# Fitting a helical minibinder to an LRAT domain-containing protein

The site on this LRAT domain-containing protein from Betaproteobacteria posed a mixed chemical problem. Much of it consisted of loops, where oily side chains lay among charges and backbone groups. A binder had to shield the oily parts from water without stranding their polar neighbours.

The target sequence, possibly one domain of the protein: MFFNIHPIRIVSRPKLTGLGEHWGVQLPDGNVAHLTPDGEHVVTFAEFAQGRPIKEIRRAAPEQRAQIMQRLTLSLQHRGPYRLLDRNCETYATWLLGETPQSPQVQGVIFLGLIAAFLRFA

The starting minibinder, 77 residues long: SEDAAKKQLMIPLFKKMYKKAEYLLKRALARGASPEEIAKLRRNLRIIKALIDFAEKSDDVDAINRENVKALKAMDN

Folding the sequences together gives this model.
């Protein structure tokens, strides 16, 4: 048990639909916390991967471990809904790591939509 | 209003998802994918189209989010 501590990291896999990537946060015990349309779950690495290739997006600094685990504990006590713009698998993962919640996949589309709206009304 | 601004961002996101789903179907047809895979991809297009239609008619962002959740779950099955 002491010898199976994993660095905390954001990981991704392709969605089953092919419509983007799914993000999760691998915890020190190797399990993965993630937010799906069905809610917030902690699952095994194998359950997260679903037999798909895994990418490491980035690692948390070791100094952040305690704070990340505290945020996870609080989040599991209040399991809010999945929301497209501000509470999805990417915003959840970035928030757990102590970053500004963000979704690069959604932000790219939002940026293009804002440009299109500006061009129509400018 | 904040809800109107959110709706204006959500609909283009759904339309981009629809375009990606169309691309996946076109690729699958071109490579001769199985009838089962083709049927699933066509079902996904129908699901996303229904989501877009709902979102265009609704002024309730929470309802649009709930319909998005239903759509995502349906496509994962």
């Amino acid at each position: 048990m002491f010898f199976n501590i994993h660095p905390i990291r954001i990981v991704s896999r392709p969605k089953l639909t092919g419509l983007g990537e799914h993000w999760g946060v691998q915890l020190p015990d190797g399990n993965v916390a993630h937010l799906t349309p069905d809610g917030e779950h902690v699952v095994t690495f194998a359950e997260f991967a679903q037999g798909r290739p895994i990418k490491e997006i980035r690692r948390a600094a070791p100094e952040q471990r305690a704070q990340i685990m505290q945020r996870l504990t609080l989040s599991l006590q209040h399991r809010g809904p999945y929301r497209l713009l501000d509470r999805n698998c990417e915003t959840y993962a970035t928030w757990l790591l102590g970053e500004t919640p963000q979704s690069p996949q959604v932000q790219g589309v939002i940026f293009l939509g804002l440009i299109a709206a500006f061009l129509r009304f400018a | 209003s904040e809800d109107a601004a959110k709706k204006q961002l959500m609909i283009p996101l759904f339309k981009k998802m629809y375009k990606k789903a169309e691309y996946l179907l076109k690729r699958a047809l071109a490579r001769g994918a199985s009838p089962e895979e083709i049927a699933k991809l066509r079902r996904n297009l129908r699901i996303i189209k229904a989501l877009i239609d709902f979102a265009e008619k609704s002024d309730d962002v929470d309802a649009i989010n709930r319909e998005n959740v239903k759509a995502l779950k349906a496509m994962d099955n």

Nothing was measured in a lab: every structure and outcome here was a computational prediction. A script chose the swaps, and each mutant was built on the running best and compared with it.

## Mutant 1: p.Lys6Thr + p.Leu72Tyr

Binder Lys6, in helix 1, rested on target Leu85, while Leu72, in helix 3, met target Pro37 and Tyr82. Swapping both gave a mutant expected to be a weaker binder. It had no reliable pose, so neither the shorter threonine nor the bulkier tyrosine could be singled out.

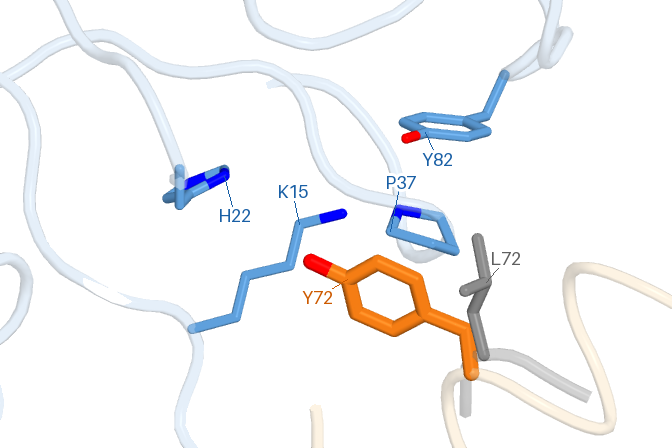
The p.Leu72Tyr swap, with the old side chain gray, the new one orange, and target Lys15, His22, Pro37 and Tyr82 blue. Here and below, any dashes link polar atoms that lie close in one sampled model; the text counts only contacts that most of the models share.

## Mutant 2: p.Leu13Ile + p.Lys73Ala

In helix 1, binder Leu13 touched target Leu84, Val106 and Val109. Lys73, in helix 3, lay against target Pro37 and formed a salt bridge with Asp38. The prediction was a much weaker binder, with no dependable placement. Losing the charge pair was a plausible cause, though the swaps were not separated.

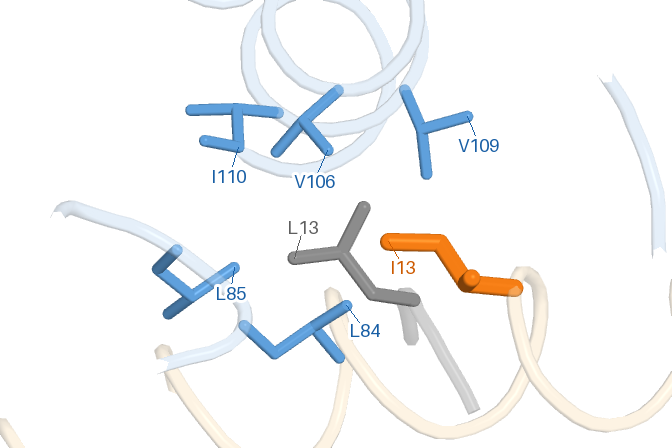
The p.Leu13Ile swap among target Leu84, Val106 and Val109.

## Mutant 3: p.Lys6Thr + p.Leu24Thr

Far apart on helix 1, binder Lys6 and Leu24 touched target Leu85 and Gly18, respectively. With threonine at both, binding was expected to be far weaker. The pose was uncertain, but threonine, short and branched near the backbone, may have cost both reach and helix stability.

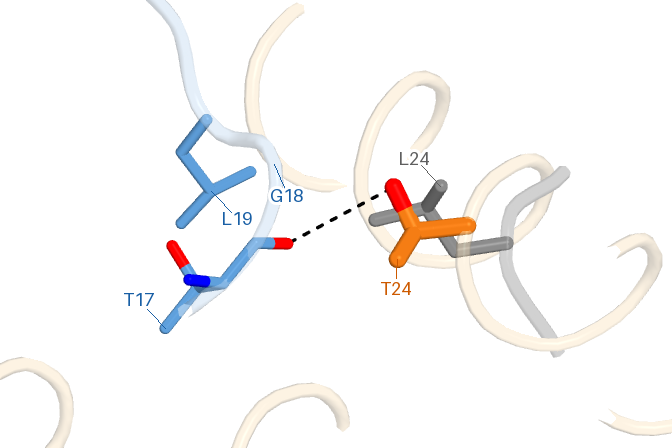
The p.Leu24Thr swap beside target Thr17, Gly18 and Leu19.

## Mutant 4: p.Leu13Glu + p.Phe14Asp

Binder Leu13 and Phe14 shared target Leu84, with Leu13 also reaching Val106 and Val109. Making both acidic was expected to yield a much weaker binder. No trustworthy complex emerged, probably because burying charges against hydrocarbon strips away their water and offers nothing in return.

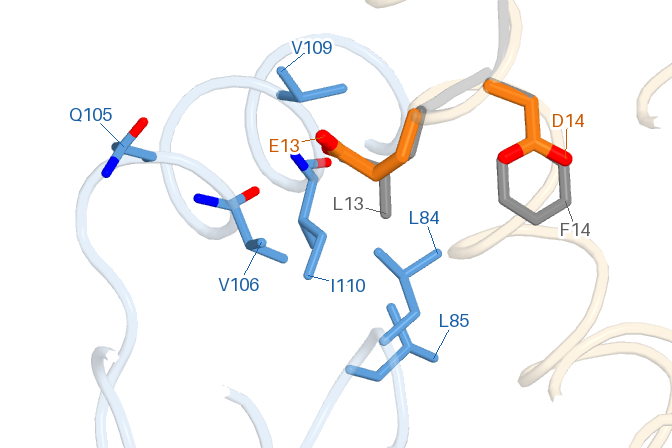
The p.Leu13Glu + p.Phe14Asp swaps, laid onto the earlier pose near target Leu84, Val106 and Val109.

## Mutant 5: p.Met10Val

Binder Met10 stretched from helix 1 across target Leu84 and Leu85. This swap alone made for a far weaker predicted binder, without a settled pose. Valine is also hydrophobic, so methionine's length, flexibility or better fit in a helix likely mattered.

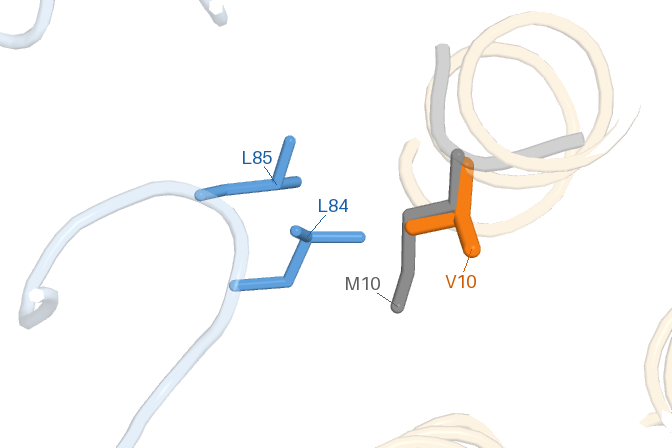
The p.Met10Val swap next to target Leu84 and Leu85.

## Mutant 6: p.Asn44His + p.Asn65Tyr

Binder Asn44, in helix 2, had no consistent target contact. Asn65, in helix 3, leaned on target Arg83 and hydrogen-bonded to the backbone of Leu84. The mutant was expected to be a much weaker binder and could not be placed reliably. Replacing the small hydrogen-bonding amide at 65 seemed the likelier cause. The starting design remained the running best.

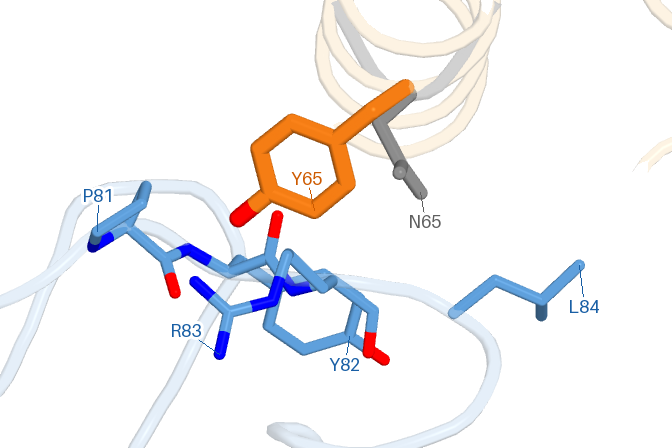
The p.Asn65Tyr swap, overlaid on the earlier pose by target Tyr82, Arg83 and Leu84.

## Mutant 7: p.Leu13Ile + p.Asp76Gly

Binder Leu13 sat against target Leu84, Val106 and Val109, while Asp76, in the binder's tail, only grazed target Leu16 and Thr17. This pair was expected to make a stronger binder and became the running best.

Ile13 kept the same partners, and Gly76 brushed target Thr17. The unchanged binder Asn77 gained contact with target Lys15 and Thr17, hydrogen-bonding to the latter. Glycine's flexibility may have let the tail settle, although neither swap was tested alone.

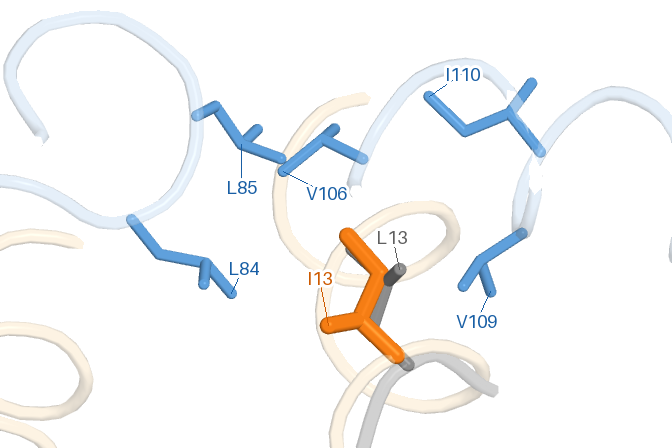
The p.Leu13Ile swap facing target Leu84, Val106 and Val109.

## Mutant 8: p.Lys16Trp + p.Leu24Trp + p.Val69Thr

On helix 1, binder Lys16 touched target Val109, and Leu24 covered target Gly18 and Leu19. On helix 3, Val69 met target Pro37 and Tyr82. A weaker binder was predicted.

Trp16 reached target Leu19 and Val109, and Trp24 hydrogen-bonded to the target's Gly18 backbone. However, binder positions 20 and 24 lost target Leu19, and Thr69 lost target Tyr82. Those losses may have outweighed the gains.

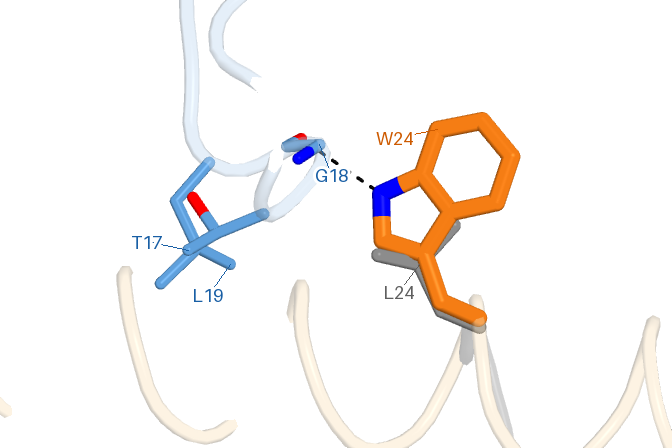
The p.Leu24Trp swap alongside target Thr17, Gly18 and Leu19.

## Mutant 9: p.Lys20Glu + p.Arg46Glu + p.Asn77Trp

Binder Lys20, in helix 1, lay on target Leu19, and Arg46, in helix 2, had no lasting target partner. The terminal Asn77 held target Lys15 and Thr17. Expected to be a far stronger binder, this mutant took over as the running best.

Trp77 nestled against target His22, His34, Thr36 and Pro37, and its backbone hydrogen-bonded to target Arg13. Glu20 hardly reached target Leu19, which gained binder Ala21 but lost Met17 and Met75. Glu46 made no regular contact. The broad indole ring offered the most visible explanation, but the charge reversals could also have contributed.

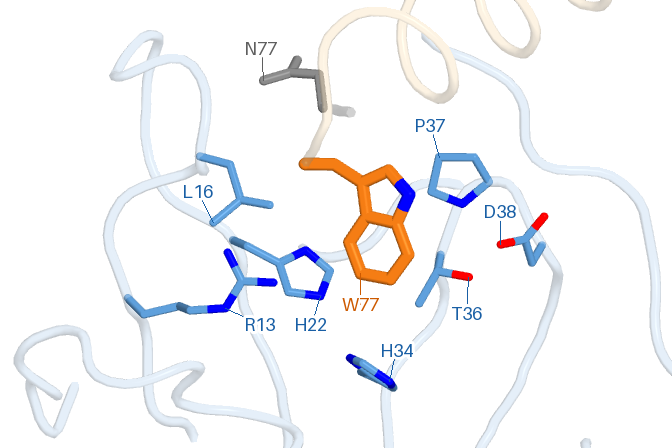
The p.Asn77Trp swap with target Arg13, His22, His34, Thr36 and Pro37.

## Mutant 10: p.Lys73Leu

Binder Lys73 touched target Pro37 and paired its charge with Asp38. Leucine here was expected to give a much weaker binder. It still touched both residues but could not form the salt bridge, suggesting that the positive charge was what counted.

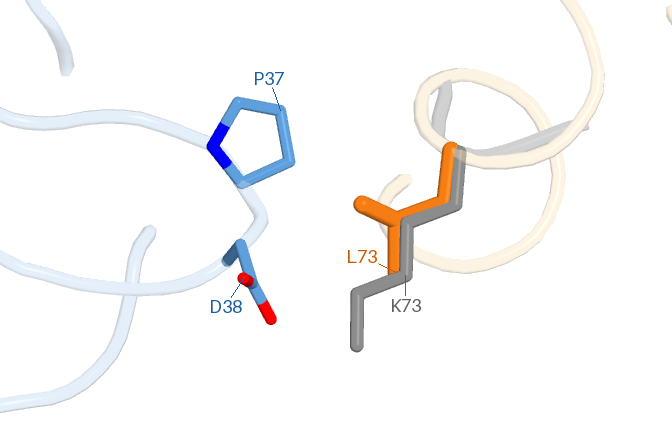
The p.Lys73Leu swap opposite target Pro37 and Asp38.

## Mutant 11: p.Ile13Leu + p.Trp77Asp

Binder Ile13 contacted target Leu84, Val106 and Val109, while Trp77 covered the patch around target His22 and His34. Predicted binding fell sharply.

Leu13 kept the same neighbours, but Asp77 moved to target Lys15 and Thr17, hydrogen-bonding to the threonine. Those polar contacts apparently could not replace the ring's packing, though the reversal at 13 may have shared the blame.

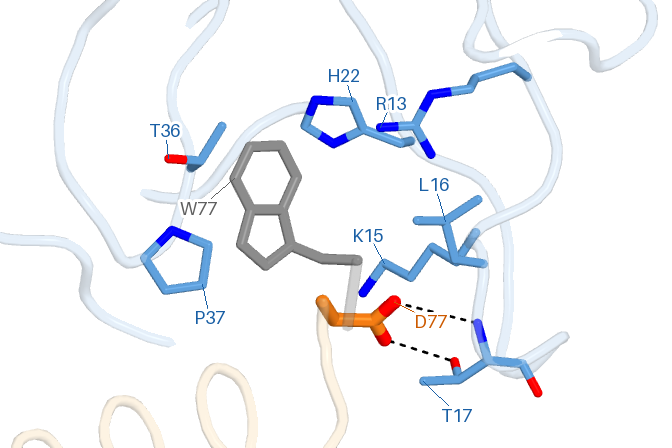
The p.Trp77Asp swap near target Arg13, Lys15, Thr17 and His22.

## Mutant 12: p.Asn65Tyr

Binder Asn65, which contacted target Arg83 and the Leu84 backbone, was now swapped alone. The result was expected to be a far weaker binder, and its pose was unresolved. Tyrosine's hydroxyl sits at the end of a large ring and probably could not reproduce asparagine's close hydrogen bond.

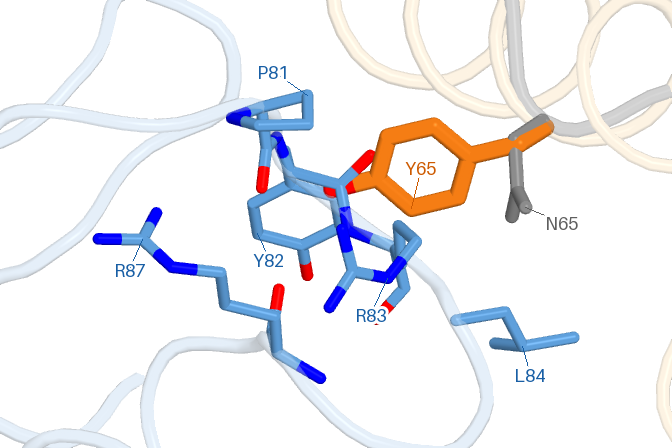
The p.Asn65Tyr swap, superimposed on the earlier pose near target Arg83, Leu84 and Arg87.

## Mutant 13: p.Pro12Ala

Binder Pro12 sat within helix 1, just skimming target Val109. The alanine version was expected to be a stronger binder and was carried forward as the running best.

Ala12 likewise only skimmed that valine, but binder Leu9 now pressed against it. Proline lacks the backbone hydrogen that a helix uses for bonding, so its removal may have regularized the helix and brought Leu9 closer.

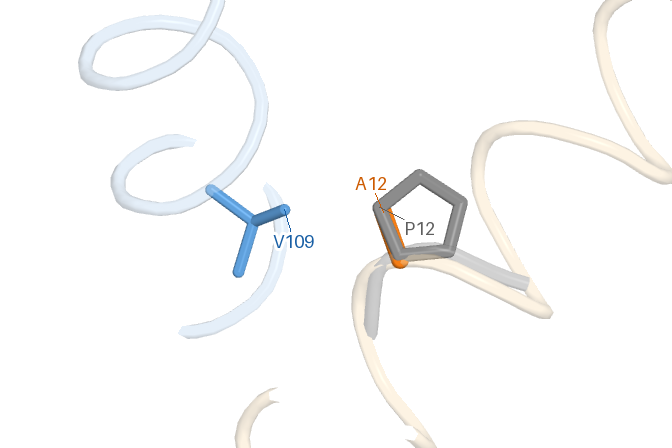
The p.Pro12Ala swap beside target Val109.

## Mutant 14: p.Val69Ile + p.Gly76Ala

Binder Val69 rested on target Pro37 and Tyr82, and Gly76 lightly brushed target Leu16 and Thr17. Each swap added just one carbon, yet a much weaker binder was predicted.

Ile69 retained both partners, Ala76 met target Leu16, and binder Asn65 gained a hydrogen bond to the target's Tyr82 backbone. These contacts did not explain the decline. Crowding at 69 or a stiffer tail remained possible.

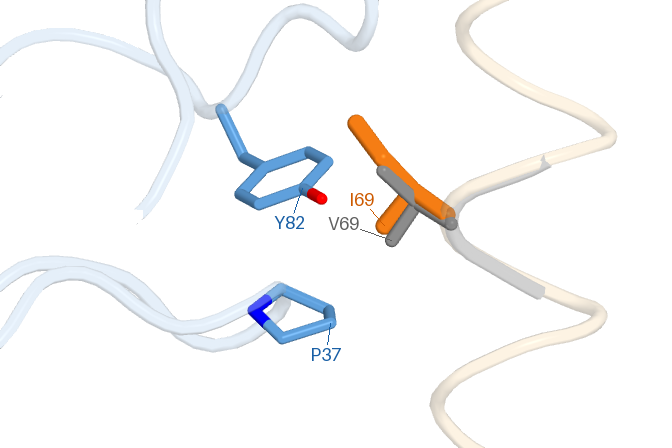
The p.Val69Ile swap with target Pro37 and Tyr82.

## Mutant 15: p.Asn65Tyr

With Ala12 in place, tyrosine again replaced binder Asn65, the partner of target Arg83 and the Leu84 backbone. Once more the expectation was a far weaker binder, with no credible pose. The change in helix 1 evidently did not compensate for disturbing helix 3 here.

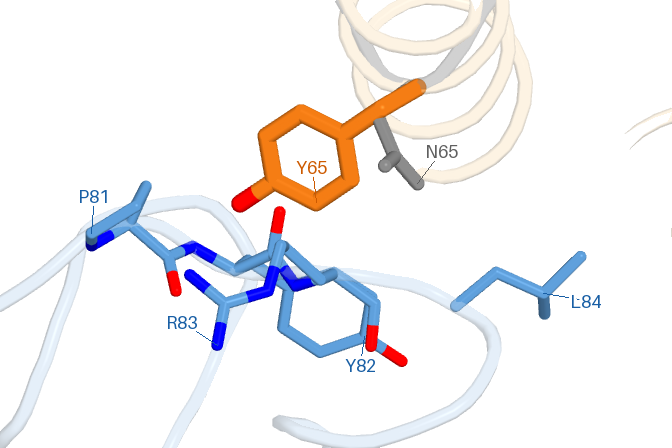
The p.Asn65Tyr swap, placed on the earlier pose beside target Pro81, Tyr82, Arg83 and Leu84.

## Mutant 16: p.Val69Thr + p.Trp77Asp

Binder Val69 touched target Pro37 and Tyr82, while Trp77 lay against target His22, His34, Thr36 and Pro37. This mutant was expected to be a weaker binder and was set aside.

Thr69 lost target Tyr82, and Asp77 shifted to target Lys15 and Thr17, making hydrogen bonds to Thr17 and the Leu16 backbone. Both swaps gave up nonpolar packing, so either could have caused the drop.

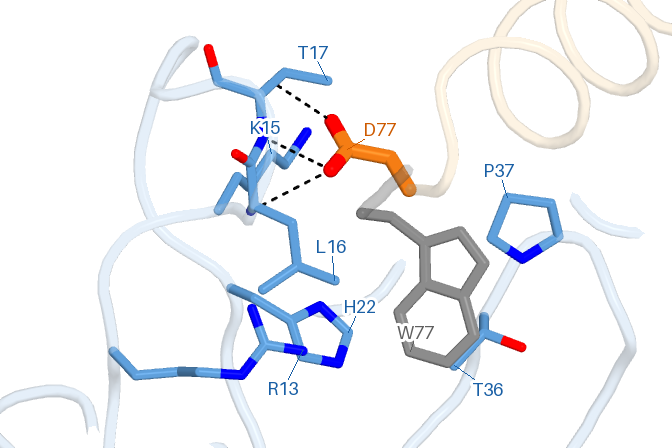
The p.Trp77Asp swap amid target Lys15, Leu16, Thr17 and His22.

## The final design

The overall best was mutant 13, expected to be a far stronger binder than the start, with a confidently modelled interface. It carried p.Pro12Ala + p.Leu13Ile + p.Lys20Glu + p.Arg46Glu + p.Asp76Gly + p.Asn77Trp.

Its sequence: SEDAAKKQLMIAIFKKMYKEAEYLLKRALARGASPEEIAKLRRNLEIIKALIDFAEKSDDVDAINRENVKALKAMGW

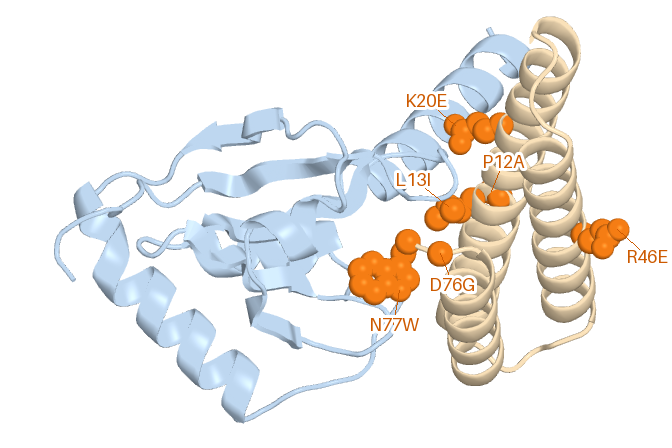
The final complex, with the target pale blue, the binder pale orange and side chains that differ from the start as orange spheres.

## What this target wanted from a binder

Along helix 1, the predictions favored a hydrophobic face. Binder Leu9, Met10, Ile13 and Phe14 covered the patch formed by target Leu84, Leu85, Val106, Val109 and Ile110, while binder Ala21 and Leu24 met target Leu19. Methionine was preferred to valine at 10, and alanine to proline at 12. The acidic pair at 13 and 14 was one to avoid.

On helix 3, they favored precise polar partners: a small amide at 65 for the target's Leu84 backbone, and a positive charge at 73 for target Asp38. Tyrosine at 65 and leucine at 73 each sharply weakened predicted binding. Between them, the aliphatic Val69 and Leu72 seemed best left against target Pro37 and Tyr82, though neither was changed alone.

At the tail, the predictions favored a flexible Gly76 and a large aromatic Trp77, rather than aspartate, against target His22, His34, Thr36 and Pro37. Those preferences, like isoleucine over leucine at 13, came from combined swaps and were less certain.